# Editing a Helical Minibinder Against an ATP-Binding Protein

The target is an ATP-binding protein from Bacillota; the sequence shown may be one domain of it. The binder is a minibinder of 79 residues.

Target sequence: METVSLVIPSDPKYVTTLRLVTASIARKMGFDIEAVDDLRVCVSEAVNYLFPFNDQIQVKFSEEEDRIVITIIAKAPFDDSKEGRLHRMIMESLLDGVEDREDGLVLSKGL

Starting binder sequence: SEEFLKAVLKLIRLLIAHLKKKFKKEGGANKTEEELRQIVKDFLIEELGEVPEEYVEILLDVAIHIQKEFNAFIEDELN

Folding the sequences together gives this model.
């Protein structure tokens, strides 16, 4: 199983690049248009949440038994602010899994 | 309050789907906060038959956020 990996600066202009790569990978895996759009929203939510804590962010895409797994490697301090909770609720509403880690986030969605 | 959280997450998912359809159909996402509030209230009436105040503010925050995300997609694309 191949892994696609990106390292982007914490700069809003590179969020577009991340969304395009996410859409491309998700389409190749067979996700429908609605699910691809949900994944694009969620990668944006995740990196926008993490930008204030990081100068750059690494994102890895992998496939696990008909699931896309997006592993985001970054400093991910606990953020109990209104905005932190909002990002989390949006991701949890659209994805099958949102896992907090000391060194990032893991997002997942099944076909 | 776990029942509340479950209900909110479901409503968030449905609202996001509703807003994406609306913004795509209109070719953009340029609603004022008051317009988004009305959209949220209308959505709640359709989904629940009532407008619980505790849901309105959460869903309005979601709507404002999703509009920003949709606009960012448009502005980032070089059309």
């Amino acid at each position: 199983m191949e892994t696609v990996s990106l390292v982007i600066p914490s700069d809003p202009k590179y969020v577009t690049t991340l969304r395009l790569v996410t859409a491309s990978i998700a389409r190749k895996m067979g996700f429908d248009i609605e699910a691809v759009d949900d994944l694009r929203v969620c990668v944006s939510e995740a990196v926008n949440y993490l930008f204030p804590f990081n100068d750059q962010i690494q994102v890895k895409f992998s496939e696990e038994e008909d699931r896309i797994v997006i592993t985001i490697i970054a400093k991910a301090p606990f953020d109990d602010s209104k905005e932190g909770r909002l990002h989390r609720m949006i991701m949890e509403s659209l994805l099958d899994g949102v896992e907090d880690r000391e060194d990032g986030l893991v997002l997942s969605k099944g076909l | 309050s776990e029942e509340f959280l479950k209900a909110v997450l479901k409503l968030i998912r449905l609202l996001i789907a509703h807003l994406k359809k609306k913004f795509k159909k209109e070719g953009g996402a340029n609603k004022t906060e008051e317009e988004l509030r009305q959209i949220v209230k209308d959505f709640l009436i359709e989904e629940l038959g009532e407008v619980p105040e505790e849901y309105v503010e959460i869903l309005l925050d979601v709507a404002i956020h999703i509009q920003k995300e949709f606009n960012a997609f448009i502005e980032d694309e070089l059309n």

The starting design lays two of its helices, helix 1 and helix 3, against the target. From helix 1, L9 and I12 rest on the target's M89, with L9 also touching E92 and I12 touching S93. R13 lies over S93, I16 covers L94, and K20 forms a salt bridge with D38. From helix 3, D61 pairs with K82 and V62 sits on L86. H65 hydrogen-bonds to E45 and lies against L86 and I90. Farther along, E69 hydrogen-bonds to N48 despite the like charge of nearby E45, F73 covers R19 and R40, and D76 holds T16 and R19.

Structures and rankings here both come from computational prediction; nothing was measured at the bench. Each variant is compared with the template, the best design so far, and replaces it only if it ranks higher.

## 1. D61->V and I74->P

This variant is level with the template by the score, so the template stays as it is. On helix 3, D61 forms a salt bridge with the target's K82 and touches L86. V61 keeps the contact with L86 but, being uncharged, cannot pair with K82. Residue 74 has no steady target contact before or after. Elsewhere, the binder's E69 gains a salt bridge with R19, which may offset the lost one.

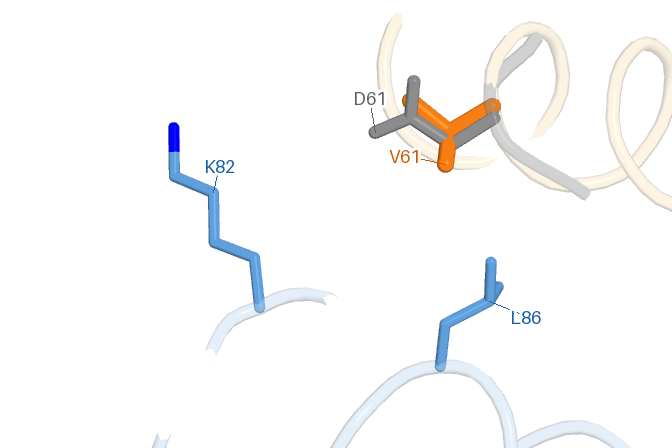
Close-up of the D61->V edit near target residues K82 and L86, with the old side chain in gray, the new one in orange and the target in blue. Each close-up shows one of several predicted models, with close polar atoms joined by dashes; only those that persist from model to model count as bonds in the text.

## 2. L9->I and K20->H

The paired edits are predicted to stabilize the complex, and both are carried into the template. On helix 1, L9 lies on the target's M89 and E92; I9 rests on E92 and S93 instead, while the binder's L5 now covers M89. K20 gives up its salt bridge with D38, and H20 only grazes D37 and V41. On helix 3, V62 shifts from L86 to I90. The contacts do not clearly explain the gain, since a charge pair is lost, and the two edits cannot be separated.

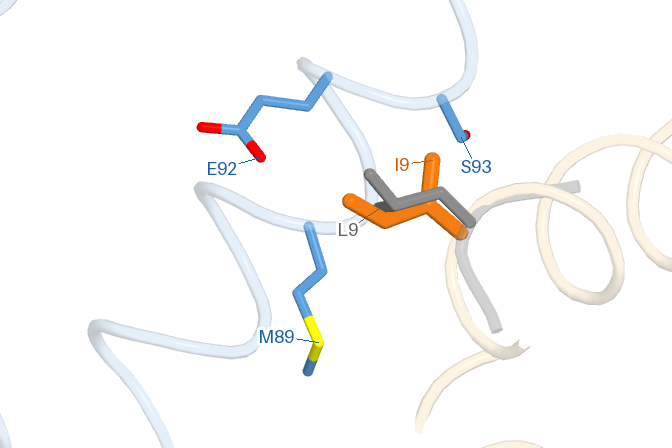
Close-up of the L9->I edit with target residues M89, E92 and S93.

## 3. I16->N and V62->E

Predicted affinity falls sharply, and the template is kept. In the template, I16 covers the target's L94 from helix 1 and V62 sits on I90 from helix 3. Both edits put a polar or charged side chain where a greasy one met a greasy surface. The model no longer places the binder with confidence, so no new contacts can be read. A likely reason is the cost of burying polar groups against nonpolar residues, though the share of each edit is unknown.

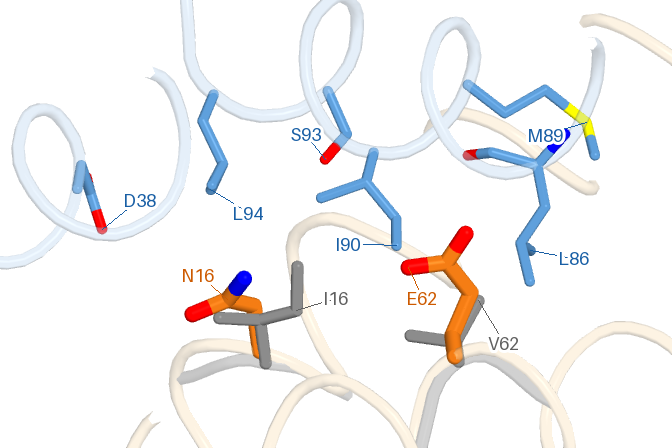
Close-up of I16->N and V62->E, with the variant laid onto the earlier design's pose, near target residues D38, L86, M89, I90, S93 and L94.

## 4. I9->V and E77->Q

This variant is far inferior by the score, and neither edit is kept. I9 touches the target's E92 and S93; the smaller V9 reaches only S93. At the end of helix 3, E77 forms a salt bridge with R40, while the neutral Q77 makes no steady contact. The neighboring D76 also loses its salt bridge with R40. Less nonpolar cover and less charge pairing probably both matter, but the variant does not show which weighs more.

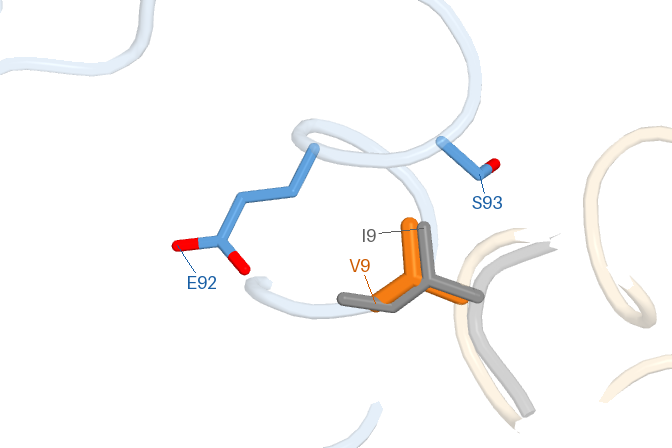
Close-up of the I9->V edit with target residues E92 and S93.

## 5. L5->M and V8->I

Predicted affinity neither rises nor falls appreciably, so the template is unchanged. L5, near the start of helix 1, lies on the target's M89, and M5 does the same. V8 merely brushes M89, and I8 has no steady contact. I9 gains a contact with M89, while E77 loses its salt bridge with R40. The swaps exchange one nonpolar side chain for another, which may be why so little changes.

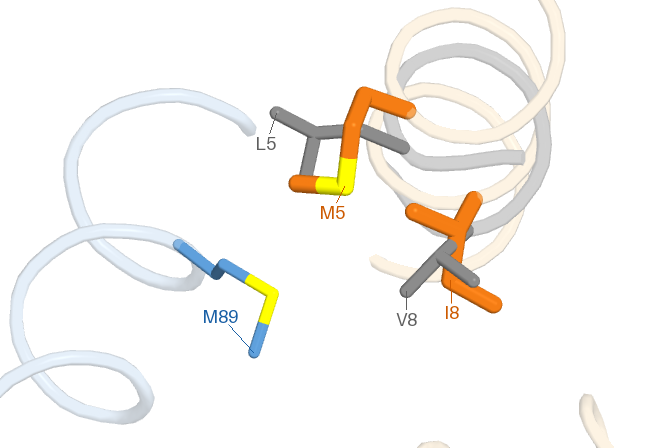
Close-up of L5->M and V8->I with target residue M89.

## 6. V62->S and D76->S

The pair is predicted to destabilize the complex severely, and the template stands. V62 sits on the target's I90. D76 is one of the busiest residues on helix 3: it hydrogen-bonds to T16, lies against it, and forms salt bridges with R19 and R40. Serine is small and uncharged, so it can supply neither the nonpolar cover of valine nor the charge of aspartate. The model finds no dependable placement for the variant, and the two losses cannot be told apart.

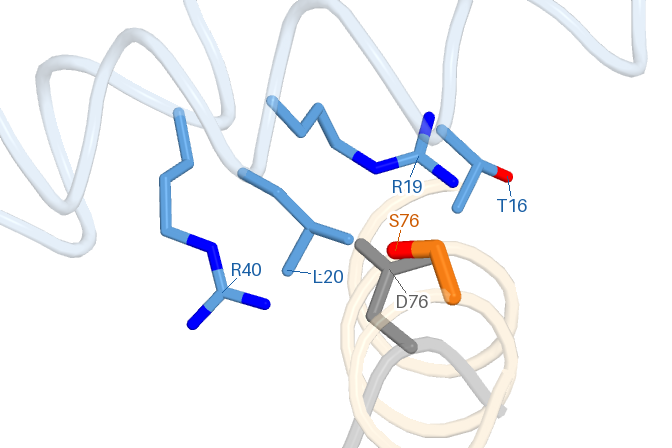
Close-up of the D76->S edit, with the variant laid onto the earlier design's pose, near target residues T16, R19, L20 and R40.

## 7. H65->I and E69->T

By the score this variant matches the template, which remains in place. H65, midway along helix 3, hydrogen-bonds to the target's E45 and lies against L86 and I90. I65 keeps both nonpolar contacts but loses the hydrogen bond. E69 hydrogen-bonds to S44 while sitting near the like-charged E45; T69 hydrogen-bonds to E45 instead. Threonine may thus make up for what isoleucine gives away. Elsewhere, I12 gains I90, and E77 loses its salt bridge with R40.

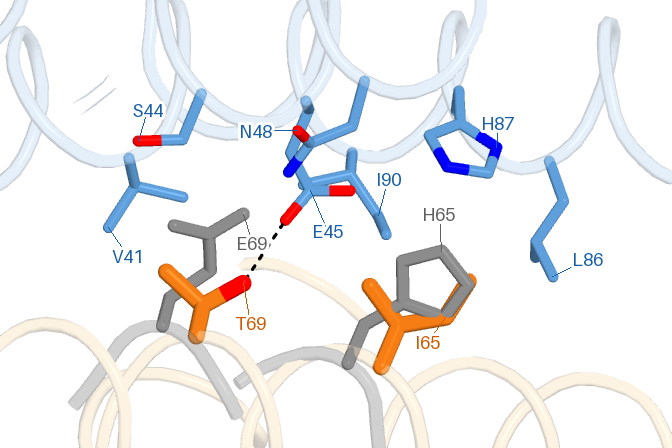
Close-up of H65->I and E69->T with target residues V41, S44, E45, N48, L86, H87 and I90.

## 8. L5->F and H20->N

This variant is inferior by the score, and the template holds. L5 lies on the target's M89, whereas the bulkier F5 only skims M89 and E92. H20 has light contact with D37 and V41; N20 has no steady contact at all. I9 picks up M89, but E77 loses its salt bridge with R40. Weaker contact at both edited positions fits the drop, without showing which edit matters more.

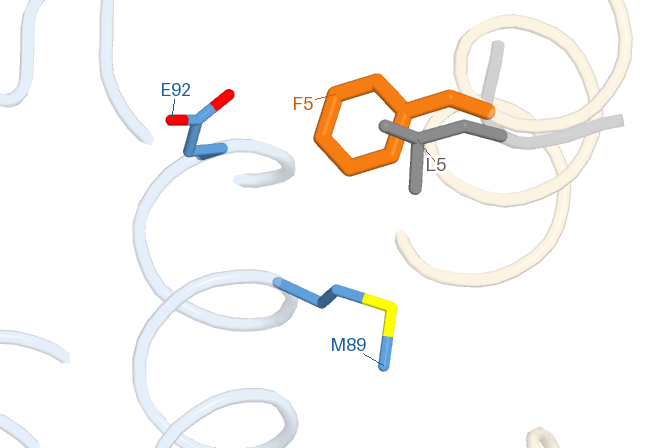
Close-up of the L5->F edit with target residues M89 and E92.

## 9. H20->W and D76->T

Predicted affinity falls, and both edits are dropped. W20 makes more contact than H20 did: it hydrogen-bonds to the target's D37 and lies on D37 and V41. Nearby, R13 gains a salt bridge with D38. At the other end of the interface, D76 gives up its salt bridges with R19 and R40 and its hydrogen bond to T16. T76 still touches T16, adds L20, and hydrogen-bonds to R19. The loss of negative charge beside two arginines is a plausible cause, though tryptophan's own effect is not isolated.

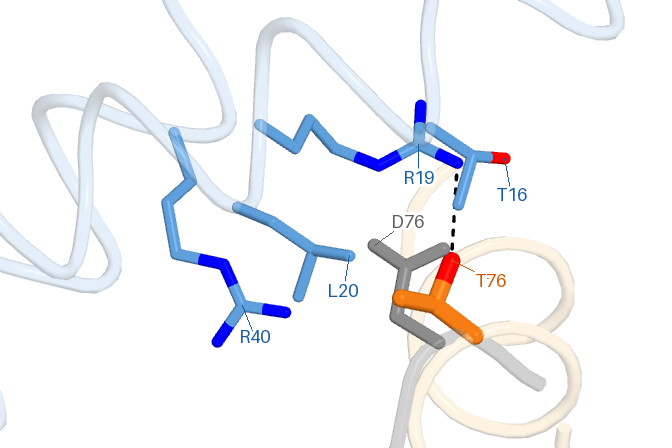
Close-up of the D76->T edit with target residues T16, R19, L20 and R40.

## 10. L5->F and R13->Q

The variant is predicted to destabilize the complex, so the template does not change. F5 again has only slight contact with the target's M89 and E92, where L5 rested firmly on M89. R13 and Q13 both lie over S93, so the listed contacts show no loss there. I9 gains M89. The weaker hold at position 5 may account for the drop, but the removal of arginine's charge cannot be ruled out.

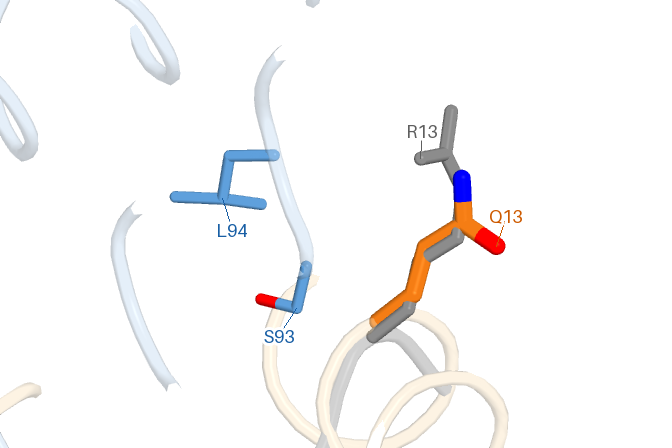
Close-up of the R13->Q edit with target residues S93 and L94.

## 11. L5->Y and H20->R

This variant is superior by the score, and both edits enter the template. L5 touches only the target's M89, while Y5 covers M89 and E92 and hydrogen-bonds to E92. H20 barely meets D37 and V41; R20 forms a salt bridge with D38, lies on D37, and hydrogen-bonds to the backbone of D37. I9 also gains M89, though K24 loses its salt bridge with D37. A positive side chain facing acidic residues, and a tyrosine that combines an aromatic ring with a polar group, both suit their surroundings. Their separate contributions are unknown.

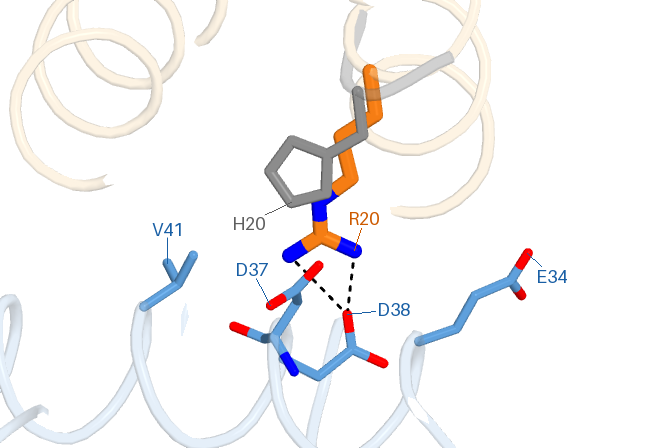
Close-up of the H20->R edit with target residues E34, D37, D38 and V41.

## 12. I16->Y and D61->F

Predicted affinity drops, and the template is retained. Y16 touches more of the target than I16 did, adding V41 and I90 to L94. F61 exchanges the salt bridge with K82 for contact with E83, while keeping L86. The gains have a price elsewhere: R20 loses its hydrogen bond to the backbone of D37, H65 leaves L86, and D76 no longer rests on T16. Fitting larger side chains may disturb neighboring contacts, so more contact at an edited position need not help the whole.

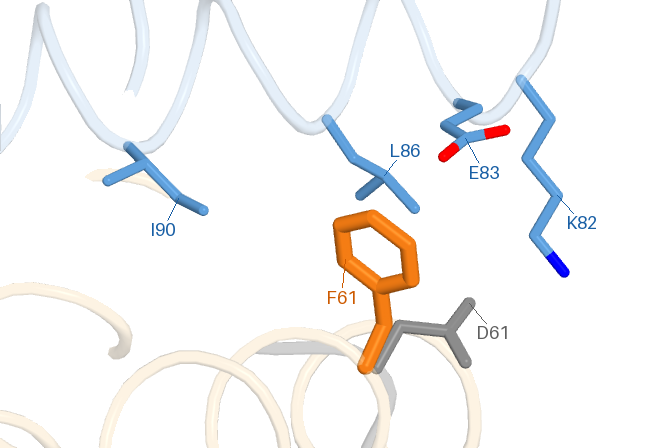
Close-up of the D61->F edit with target residues K82, E83, L86 and I90.

## 13. R13->F and I16->Y

These two edits make the variant far inferior by the score, and neither is adopted. R13 lightly touches the target's S93; F13 does little more, grazing S93 and L94. Y16 again spreads over V41, I90 and L94. On helix 3, however, D76 loses both its hydrogen bond to T16 and its contact there. Two bulky rings on one helix may shift the binder, but the local contacts do not explain so large a drop.

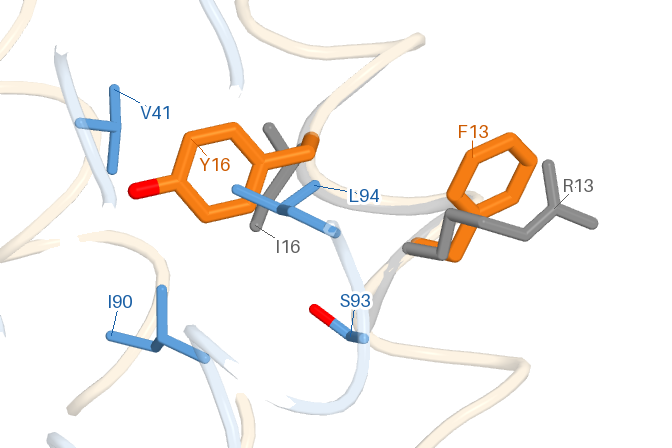
Close-up of R13->F and I16->Y with target residues V41, I90, S93 and L94.

## 14. Y5->F and R20->Y

A large fall in predicted affinity follows, and the template keeps Y5 and R20. The first edit removes only a hydroxyl group, yet F5 has no steady contact, where Y5 covered the target's M89 and E92 and hydrogen-bonded to E92. Y20 lies on D37 and V41 but loses the salt bridge with D38. R13 and K24 form new salt bridges with D38 and D37, evidently without making good the loss. Both edits remove polar or charged partners for acidic residues, a reasonable though unseparated explanation.

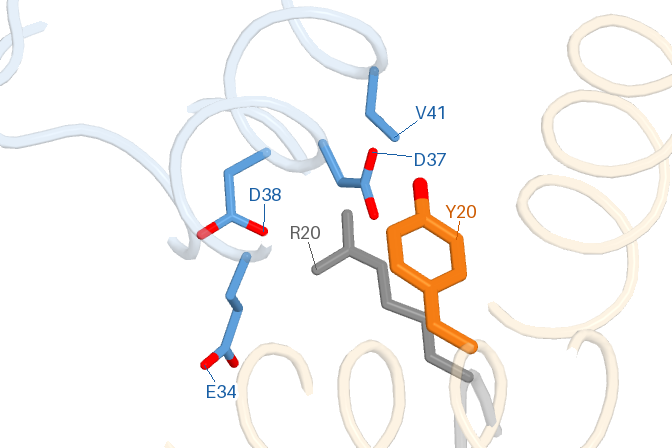
Close-up of the R20->Y edit with target residues E34, D37, D38 and V41.

## 15. I9->V and D76->I

The variant ranks below the template, which carries on unaltered. V9 still touches the same target residues as I9: M89, E92 and S93. The greater change is at position 76, where isoleucine lies on L20 but loses the hydrogen bond to T16 and the salt bridges with R19 and R40. F73 also loses its contact with R19. A nonpolar side chain cannot pair with arginine, which probably explains much of the decline.

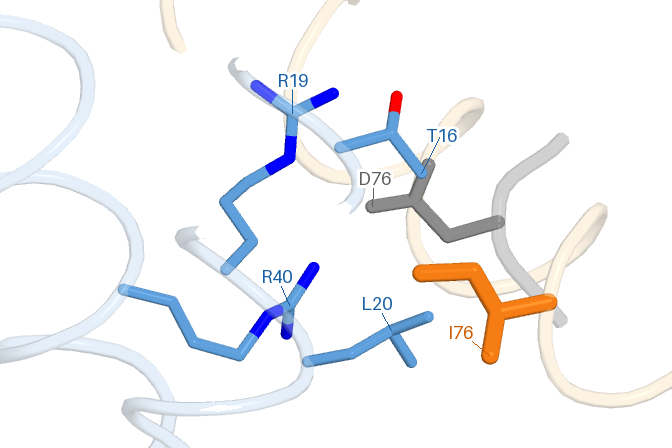
Close-up of the D76->I edit with target residues T16, R19, L20 and R40.

## 16. V62->L and D76->E

Together these edits are predicted to destabilize the complex strongly, and the template is kept. L62 touches the target's L86 as well as I90, so nonpolar contact there grows. E76 keeps the negative charge and the salt bridge with R19, but loses the salt bridge with R40 and the hydrogen bond to T16. H65 also leaves L86. Glutamate's extra length may suit this spot less well than aspartate, though the contacts hardly account for the size of the fall.

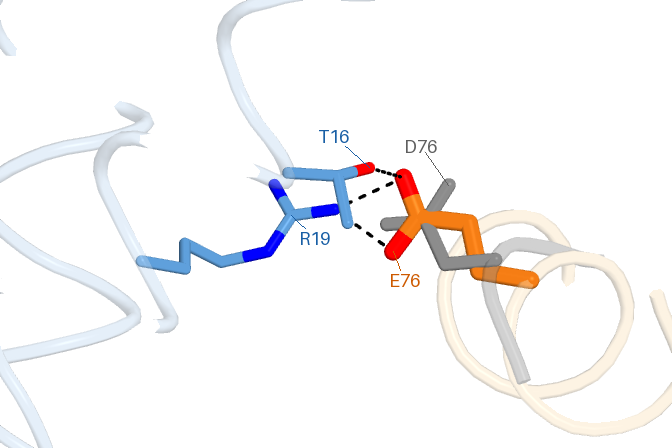
Close-up of the D76->E edit, with the old binder laid onto the new pose, near target residues T16 and R19.

## 17. R13->F and I66->T

This variant falls far below the template by the score, and neither edit is carried forward. Both original residues have only light contact with the target, R13 at S93 and I66 at V41. Even so, the model cannot place the variant reliably. Threonine is more polar than isoleucine and phenylalanine lacks arginine's charge, but the template's contacts alone would not foretell so large an effect.

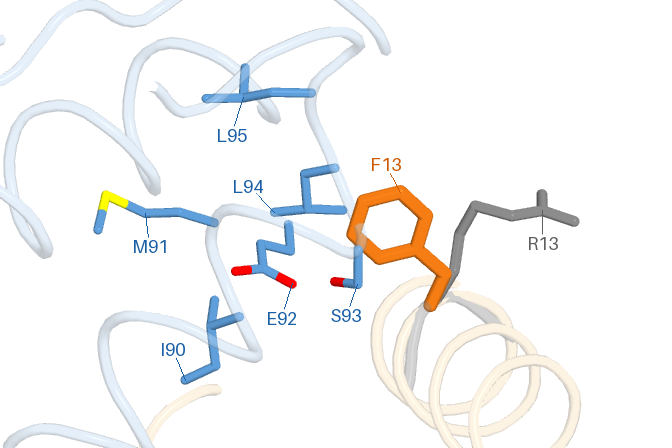
Close-up of the R13->F edit, with the variant laid onto the earlier design's pose, near target residues I90, M91, E92, S93, L94 and L95.

## 18. F73->M and E77->D

Predicted affinity rises, and both edits join the template. F73 lies on the target's R19, R40 and V41. M73 keeps R40 and V41, and its backbone hydrogen-bonds to R40. D77 preserves the salt bridge that E77 made with R40. On helix 1, R20 gains a salt bridge with E34 while losing its contact and hydrogen bond with D37. The edits retain nonpolar cover at 73 and negative charge at 77, which fits the result, although neither can claim the gain alone.

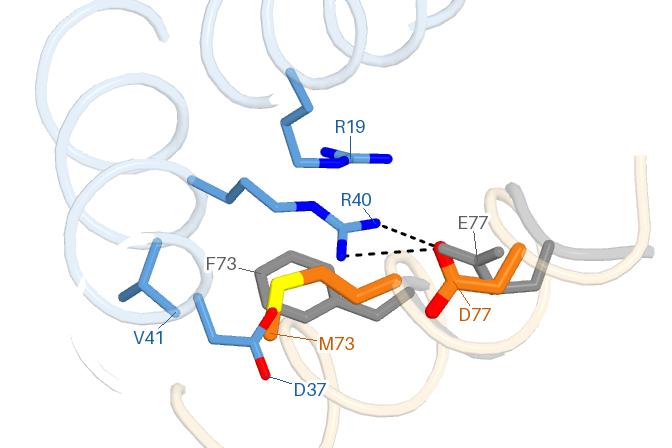
Close-up of F73->M and E77->D with target residues R19, D37, R40 and V41.

## 19. Y5->K and D77->F

The two edits leave the variant far inferior by the score, and the template stays. Y5 covers the target's M89 and E92 and hydrogen-bonds to E92; K5 only grazes E92, despite its opposite charge. F77 brushes R40 where D77 formed a salt bridge. R20 regains contact with D37 but loses its salt bridge with E34, and M73 leaves V41. Losing the aromatic ring at one end and the negative charge at the other is a likely, if joint, cause.

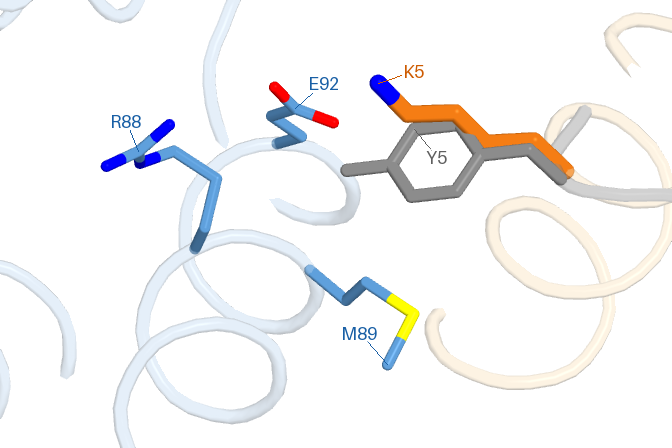
Close-up of the Y5->K edit with target residues R88, M89 and E92.

## The final design

The overall best is the template from variant 18. It differs from the start by L5->Y, L9->I, K20->R, F73->M and E77->D, and is predicted to be far superior to it, with a confidently modelled interface.

Final binder sequence: SEEFYKAVIKLIRLLIAHLRKKFKKEGGANKTEEELRQIVKDFLIEELGEVPEEYVEILLDVAIHIQKEFNAMIEDDLN

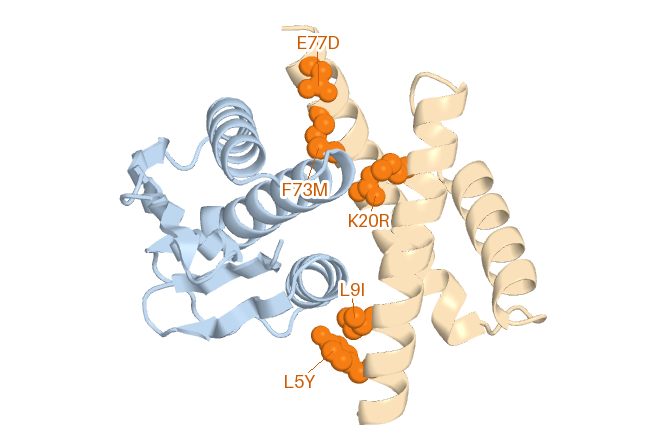
The whole final complex, with the target in pale blue, the binder in pale orange, and the side chains that differ from the start shown as orange spheres.

## What this target wants from a binder

The predictions favor a nonpolar strip flanked by charged contacts. The strip meets the target's L86, M89, I90 and L94 through the binder's I9, I12, I16, V62 and H65. Isoleucine is the best choice seen at 9, with valine ranking lower in both variants that carried it. At 16 and 62, polar replacements accompany large losses, yet bigger nonpolar or aromatic ones also rank lower, so moderate size seems preferable. All these edits came in pairs, so the lessons remain provisional.

Position 5 favors tyrosine, which can cover M89 and hydrogen-bond to E92. Leucine and methionine rank level with each other, while phenylalanine and lysine appear only in variants that fall. Position 20 faces the acidic E34, D37 and D38, and arginine is the best choice seen there. Histidine was once part of an improvement, however, so charge is not the whole story.

At the other end, D76 is the clearest position to leave alone. Serine, threonine, isoleucine and glutamate all rank lower, which favors aspartate's short, negative side chain beside T16, R19 and R40. Position 77 also favors an acid facing R40, though more mildly, since that salt bridge disappears from some variants that rank level. Methionine serves well at 73.

Some positions look tolerant. D61->V and the joint change of H65 and E69 cost nothing noticeable, whereas D61->F appears in a variant that falls. R13 deserves caution: its contacts are modest, yet every variant that replaces it ranks lower. Broadly, the predictions advise against polar groups on the nonpolar strip, uncharged groups beside the arginines, and bulk added merely to gain contact.